# Nanobody design against an ACT domain-containing protein

The target is an ACT domain-containing protein from Alphaproteobacteria, and the sequence used may cover just one domain.

Target sequence: MLTMLRAEGRVPQSATRVFPTVQTACFSVTADADPGMLSRVLGPVAKRGLVIDRVNALREEGADPVLLIDMQVSGLDDQGRDIVAAVLSQTVGVRSVLVCDKHAGRAA

The site centres on the target's helical stretch from Gln79 to Gln90, along with the loop and strand that follow it, and takes in Lys47 and Arg48 on another helix.

The binder is a nanobody (VHH) of 116 residues, numbered sequentially rather than by an antibody scheme.

Starting design: QVQLQESGGGLVQPGGSLRLSCAASGDTSNFIIYGWYRQSPGKQRELVATINKNGRIMHVYSVKGRFTISRENAKNAWYLQMNSLKPEDTGVYYCHAIDESLDISWGQGTQVTVSS

Here is the predicted structure of the unmutated complex.
């Protein structure tokens, strides 16, 4: 599991380029367990020209089997995150979308 | 230029109901997704519900069964019926629409406060 660290600002001359707090959007998607589902969930991020930092997909067994997809994306501003969440919510087979920011604290 | 305006917010006791309305003006013919976000103090804005131009609905898990999004086909309006309200539903609710170019339009926000 990645350890989240918060970068603190400081101001030497070489650090006038302070590493910003990296804002990573985390999308937790619950979707139908069907063969094309993962590809459809990844599509909106790719369409915005971004490379996904991390994706985990787990097929959950049970009476109503689902695909649980956790997707982490850096480089989305607040508006882009909101657009991706809304587009995912209307993606065929997606049942729910939860979005939050993850404060990485420091680029690793 | 499209303008979105929310109405229907207010103060309500836990267990109560509110109906939010979003009215759009201007040319909305390119809209494909309509929805609601909310923002509590100190938190980031979060998706609540969406409806597409064909009527498909999604609600986030925390409001499923309590909130209902709807859209009037003949009007530039969509709604959020909010039942069984809880204090954690308190926040500013923003309507939004996404067009075919995947650009988003926002309303100004309406306050919903759920408290005794």
């Amino acid at each position: 599991m990645l350890t989240m660290l918060r970068a603190e600002g400081r101001v030497p001359q070489s650090a006038t380029r302070v590493f910003p707090t990296v804002q990573t959007a985390c999308f937790s998607v619950t979707a139908d367990a069907d063969p094309g589902m993962l590809s459809r969930v990844l599509g909106p991020v790719a369409k915005r020209g971004l490379v996904i930092d991390r994706v985990n997909a787990l097929r959950e067994e049970g009476a109503d089997p689902v695909l649980l997809i956790d997707m982490q994306v850096s480089g989305l501003d607040d508006q882009g995150r909101d657009i991706v969440a809304a587009v995912l919510s209307q993606t065929v087979g997606v049942r729910s979308v939860l979005v939050c920011d993850k404060h990485a604290g420091r680029a690793a | 230029q499209v303008q979105l305006q929310e109405s229907g917010g207010g103060l309500v006791q836990p267990g109560g109901s509110l109906r939010l309305s979003c009215a759009a003006s201007g040319d909305t013919s390119n809209f494909i997704i309509y929805g609601w976000y909310r923002q509590s103090p100190g938190k980031q804005r979060e998706l609540v519900a969406t409806i597409n131009k064909n009527g498909r609905i999604m609600h986030v898990y925390s409001v499923k069964g309590r909130f209902t999004i709807s859209r009037e086909n003949a009007k530039n309006a969509w709604y959020l019926q909010m039942n069984s309200l809880k204090p954690e539903d308190t926040g500013v609710y923003y309507c939004h629409a996404i067009d075919e170019s995947l650009d988003i339009s926002w309303g100004q926000g309406t306050q919903v406060t759920v408290s005794s």

All structures and binding effects here are computed, and only experiments could confirm them. Each mutant adds its swaps to the best design so far and is compared with it.

Mutant 1. I33A with R56W ranks far lower than the starting design. In the starting binder, Ile33 of CDR1 packs against target Val87 and Gln90, while Arg56 of CDR2 hydrogen-bonds to the target backbone at Ser89 and Val94. Alanine offers less packing surface, and tryptophan lacks arginine's flexible reach and multiple donors. Either loss could matter, but the mutant has no reliable pose to check.

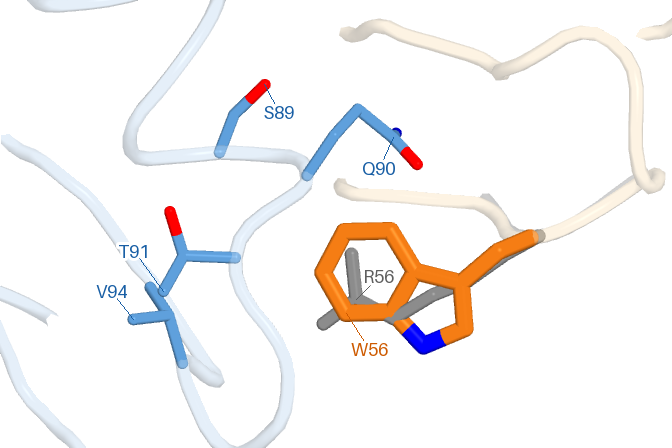
R56W laid onto the earlier design's pose near target Ser89, Gln90, Thr91 and Val94, with the old side chain gray, the new one orange and target residues blue. Throughout, dashed lines are the polar contacts of just the one model drawn; the text counts only contacts that most of the models share.

Mutant 2. With I33F, I51V and I57L, predicted binding is far weaker. The binder's Ile51 and Ile57, both in CDR2, only graze target Gln90, so the larger change at the interface is at position 33. A rigid aromatic ring may fit poorly where isoleucine meets target Val87 and Gln90, although the new contacts cannot be placed with confidence.

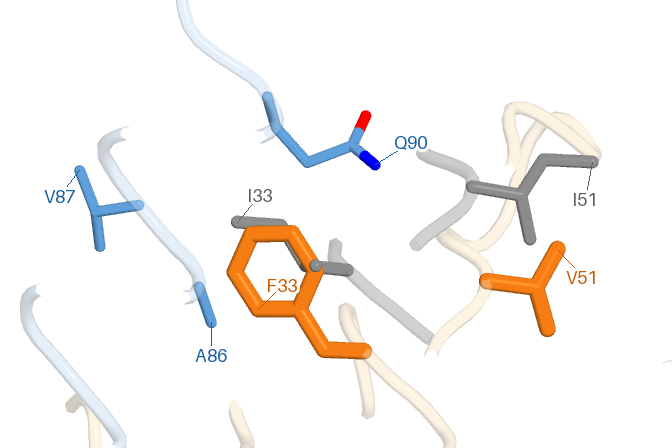
I33F and I51V beside target Ala86, Val87 and Gln90.

Mutant 3. N52K plus R56N is inferior by the score. The binder's Asn52, in CDR2, both rests on and hydrogen-bonds to target Gln90. Lysine is longer and cannot accept a hydrogen bond, while asparagine at 56 may fall short of the target backbone that arginine reaches. The pose is uncertain, so both explanations are inferences.

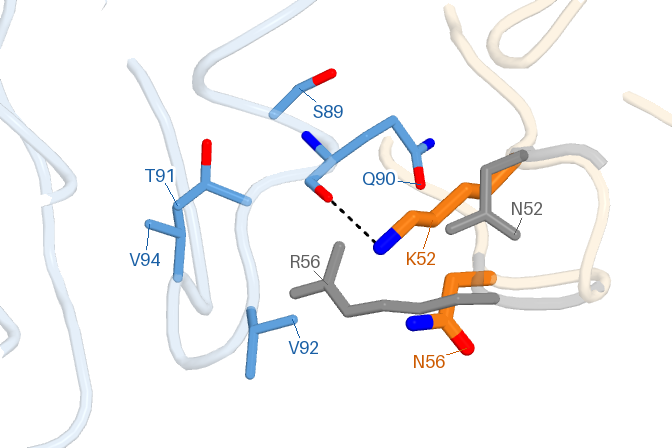
R56N and N52K with target Ser89, Gln90, Thr91, Val92 and Val94.

Mutant 4. I51V and I104T together rank lower. The binder's Ile104, in CDR3, lies against target Gln79 and Ile83. Threonine keeps the branched shape but is smaller and more polar, which probably suits Ile83 less well. No dependable complex emerges, and the trimming of binder Ile51 may also contribute.

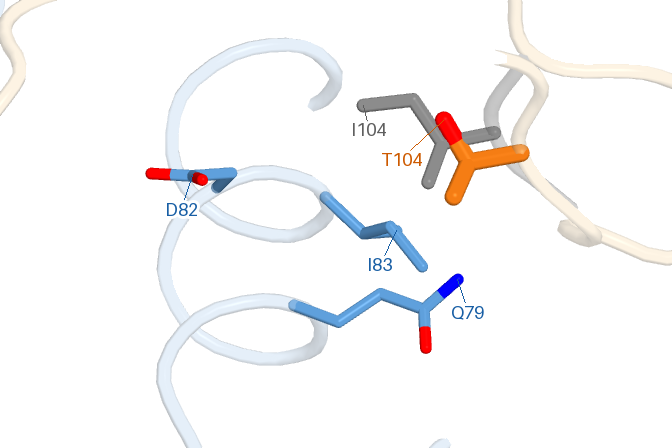
I104T next to target Gln79, Asp82 and Ile83.

Mutant 5. Predicted binding is weaker for N52R with L102I. Arginine puts a long, charged chain where the binder's compact Asn52 meets target Gln90. In CDR3, Leu102 packs on target Lys47, and isoleucine moves the branch point closer to the backbone. With the placement unresolved, neither swap can be singled out.

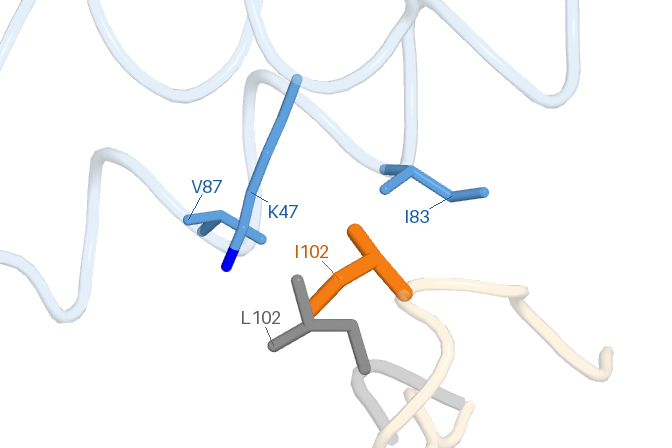
L102I near target Lys47, Ile83 and Val87.

Mutant 6. The combination of N52Q, R56D and I98V ranks far lower and yields no trustworthy pose. Glutamine lengthens the binder's link to target Gln90 by one carbon. Aspartate at 56 cannot donate hydrogen bonds to backbone carbonyls, as arginine can. Valine shortens the binder's Ile98, a CDR3 residue that packs on target Ile83, so three contacts are put at risk at once.

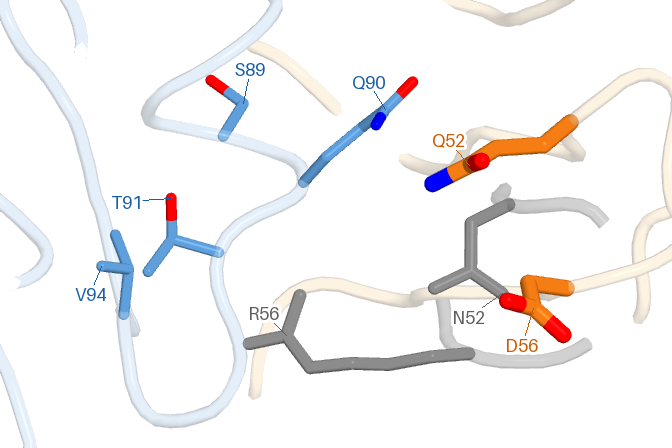
N52Q and R56D alongside target Ser89, Gln90, Thr91 and Val94.

Mutant 7. M58N with H59A is superior by the score and becomes the best design so far. The binder's Met58, in CDR2, only packs on target Ser89. Asn58 keeps that contact and adds hydrogen bonds to the target backbone at Ser89 and Arg95, suggesting that a short amide suits this exposed main chain. Binder position 59 has no lasting target contact as histidine or alanine, though an indirect effect is possible. The binder's framework Gln44 also gains a hydrogen bond to target Asp101.

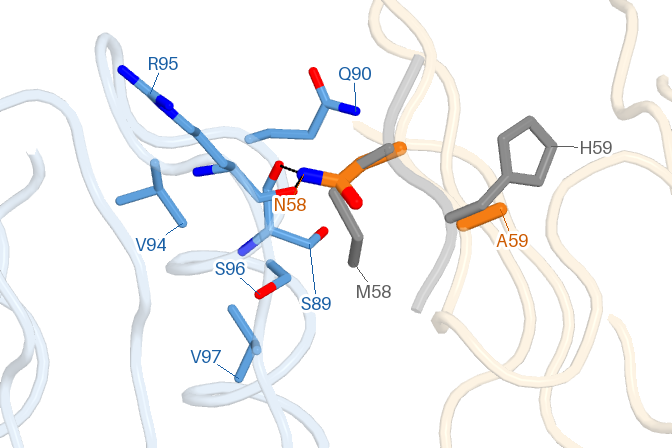
M58N and H59A with target Ser89, Gln90 and Val94 through Val97.

Mutant 8. N58S and L102D make predicted binding stronger, and both are carried forward. By now the binder's Leu102 only brushes target Lys47, Arg48, Ile83 and Val87, whereas Asp102 packs on Lys47 and forms a salt bridge with it. Ser58 still touches target Ser89 but gives up the backbone hydrogen bonds, so the new charge pair is the likelier source of the gain. Elsewhere, binder Gln44 picks up packing on target Arg81, and binder Ile98 replaces binder Thr50 against target Ala86.

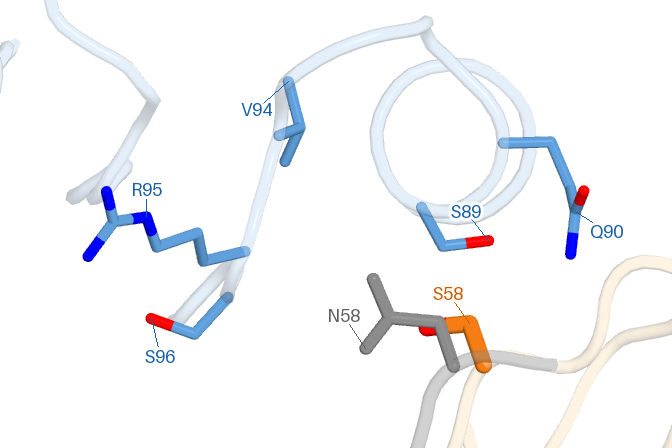
N58S near target Ser89, Gln90, Val94, Arg95 and Ser96.

Mutant 9. I33F, S101T and D102E give a mutant that is far inferior by the score. Glutamate keeps the negative charge facing target Lys47, but with a longer reach, and the binder's Ser101 in CDR3 has no stable contact to lose. Phenylalanine at 33 is shared with mutant 2, which casts suspicion on its fit against target Val87 and Gln90. The pose is too uncertain to confirm this.

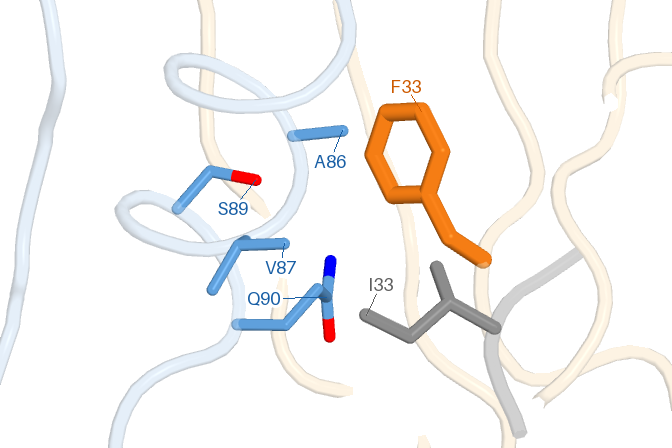
I33F beside target Ala86, Val87, Ser89 and Gln90.

Mutant 10. With I33P, I51V and S101G, the design ranks far lower. Proline shortens the binder side chain that covers target Val87 and Gln90, and it constrains the backbone. Glycine may loosen CDR3 next to the binder's salt-bridging Asp102. Both are plausible costs, but there is no settled complex in which to see them.

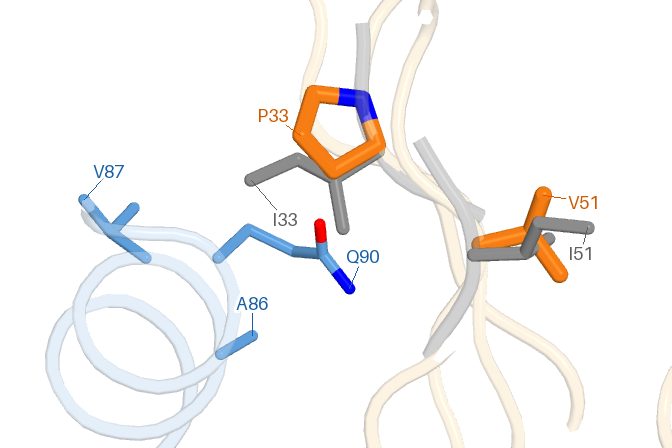
I33P and I51V laid onto the earlier design's pose, with target Ala86, Val87 and Gln90.

Mutant 11. For N54R with D102G, predicted binding is far weaker. The binder's Asn54, in CDR2, makes no consistent contact with the target. Glycine at 102 removes the side chain that packs and pairs with target Lys47, and adds flexibility to the loop. That looks the more direct cause, though the mutant cannot be reliably positioned.

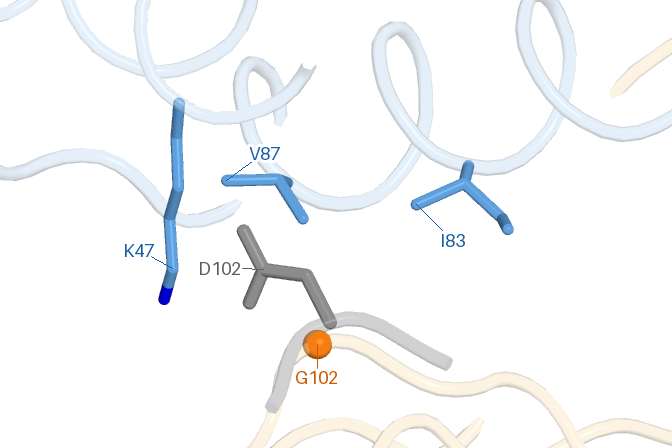
D102G near target Lys47, Ile83 and Val87.

Mutant 12. I33R paired with N52Q ranks far lower. Both swaps alter binder residues that touch target Gln90. Arginine brings a charge next to the nonpolar target Val87, and glutamine may overshoot the hydrogen bond that asparagine makes. The binding mode is unclear, but the result hints that this patch has little room for longer side chains.

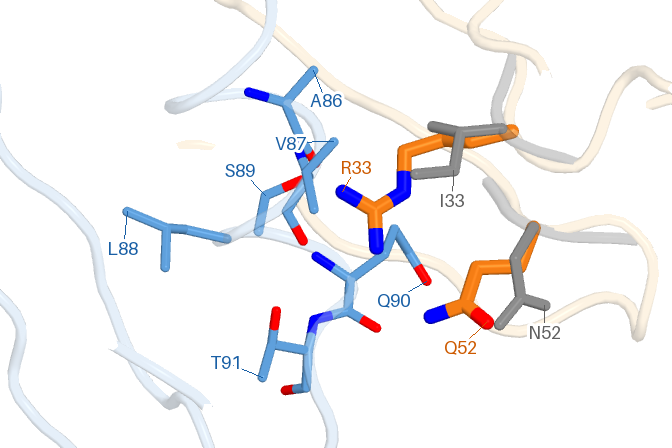
I33R and N52Q laid onto the earlier design's pose, with target Ala86 through Thr91.

Mutant 13. R56K with S58M scores about level with the best design so far and is not kept. The binder's Lys56 retains the hydrogen bond from its own backbone to target Gln90, but loses arginine's side-chain bonds to Gln90 and to the backbone of Ser89 and Val94. Met58 extends the binder's packing from target Ser89 to Ser96 and Val97. The added packing may offset the lost bonds, or a long, positive side chain may be enough at 56.

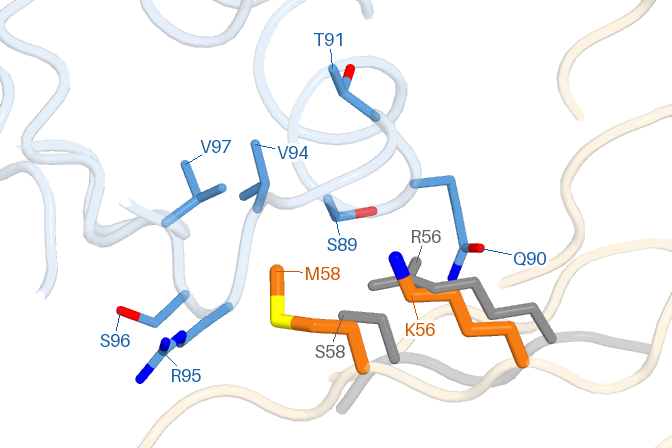
R56K and S58M with target Ser89 through Thr91 and Val94 through Val97.

Mutant 14. T50V and S58N are together far inferior by the score, with no credible pose. The binder's Thr50, in CDR2, hydrogen-bonds to target Ser89 and Gln90 and packs on Gln90. Valine has nearly the same shape but no hydroxyl. Since asparagine at 58 is well accommodated in mutant 7, the missing hydroxyl is the more probable cause.

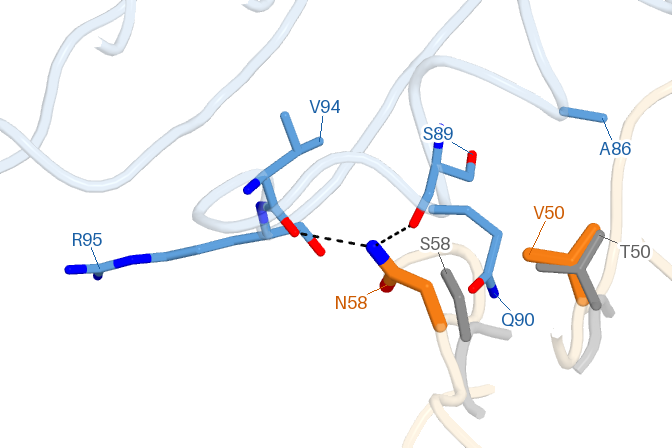
T50V and S58N near target Ala86, Ser89, Gln90, Val94 and Arg95.

Mutant 15. I33D with S101I makes predicted binding far weaker. Aspartate replaces the binder's hydrophobic contact on target Val87 and Gln90 with a charge that is costly to bury. Isoleucine at binder position 101 adds bulk where serine has no lasting contact. The first seems the greater liability, although the new arrangement is undetermined.

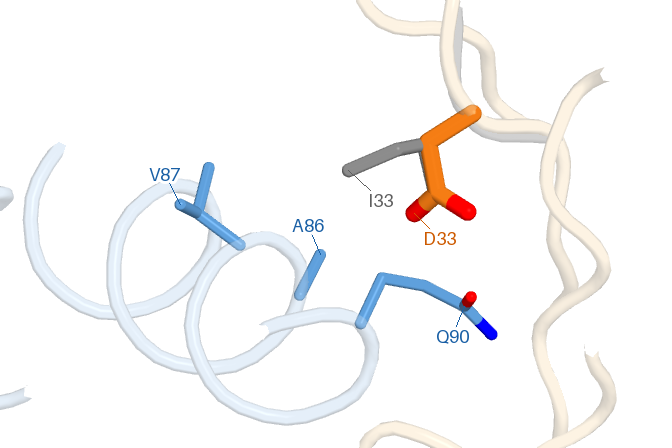
I33D laid onto the earlier design's pose, beside target Ala86, Val87 and Gln90.

Mutant 16. I32Y, I57T and S58N rank higher, and this mutant becomes the best design so far. Where the binder's Ser58 only packs on target Ser89, Asn58 also hydrogen-bonds to the backbone of Ser89, Val94 and Arg95. In CDR1, binder Tyr32 lightly touches target Val87, where isoleucine had no steady contact, and binder Thr57 grazes target Gln90 as its predecessor did. Packing on target Ala86 passes from binder Ile98 back to Thr50. The new hydrogen bonds are the clearest change, but no swap is tested alone.

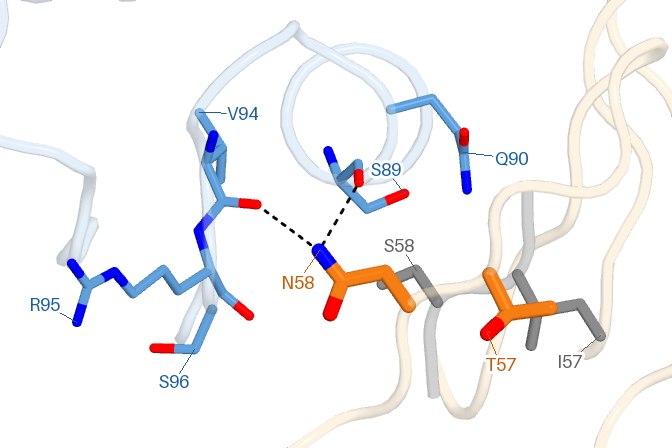
S58N and I57T with target Ser89, Gln90, Val94, Arg95 and Ser96.

Mutant 17. N54R with S101D leaves predicted binding essentially unchanged, and neither swap is kept. These binder positions have no persistent target contact before or after. Binder Ile98 regains its packing on target Ala86, while binder Arg56 loses a hydrogen bond to target Gln90. The tolerance of Arg54 here supports the inference that D102G accounts for the drop in mutant 11.

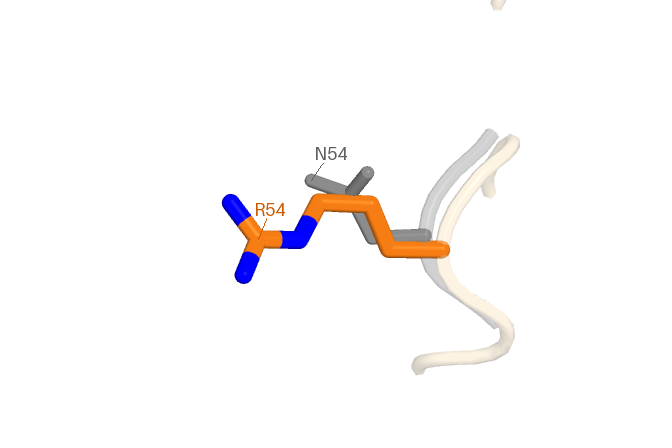
N54R, with no target residue close enough to be drawn.

The best design overall is mutant 16, which carries I32Y, I57T, M58N, H59A and L102D relative to the start. It ranks far higher than the starting design, and its interface is predicted with confidence.

Final design: QVQLQESGGGLVQPGGSLRLSCAASGDTSNFYIYGWYRQSPGKQRELVATINKNGRTNAVYSVKGRFTISRENAKNAWYLQMNSLKPEDTGVYYCHAIDESDDISWGQGTQVTVSS

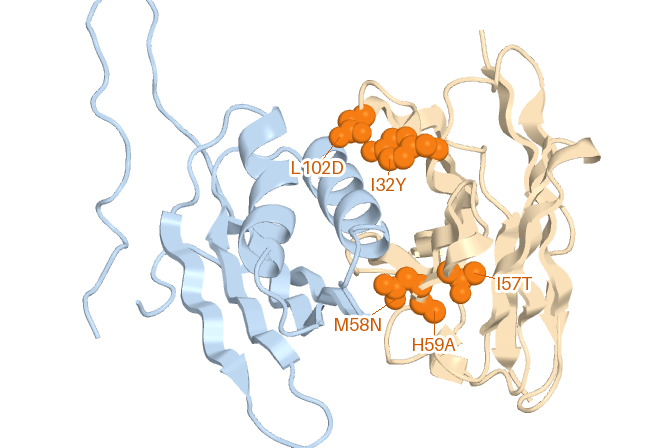
The whole final complex, with the target pale blue, the binder pale orange and the side chains that differ from the start as orange spheres.

The predictions favor a binder that surrounds target Ser89, Gln90 and the following backbone with hydrogen bonds. CDR2 supplies these through a small hydroxyl side chain at Thr50, short amides at Asn52 and Asn58, and a long, positive donor at Arg56. Position 58 is fairly accommodating, since serine and methionine also appear in well-ranked designs. The binder's framework Lys64 adds a bond to the backbone of target Arg95.

Along the helix, the predictions favor branched hydrophobic side chains: binder Ile33 on target Val87 and Gln90, and binder Ile98 and Ile104 on target Ile83. Target Lys47 is well matched by a short acid, the binder's Asp102. The framework, never varied here, holds target Asp82 with Tyr37, Arg45 and Trp106, and touches target Ala85 and Asp101 with Leu47 and Gln44, respectively.

The changes to avoid, on these predictions, are replacing binder Ile33, lengthening Asn52, removing the hydroxyl of Thr50 or the side chain of Asp102, shrinking Ile98 or Ile104, and putting a short or aromatic residue at 56. Every mutant carries several swaps, so these cautions are inferences, best supported at positions 33 and 52, where varied replacements all accompany a lower rank.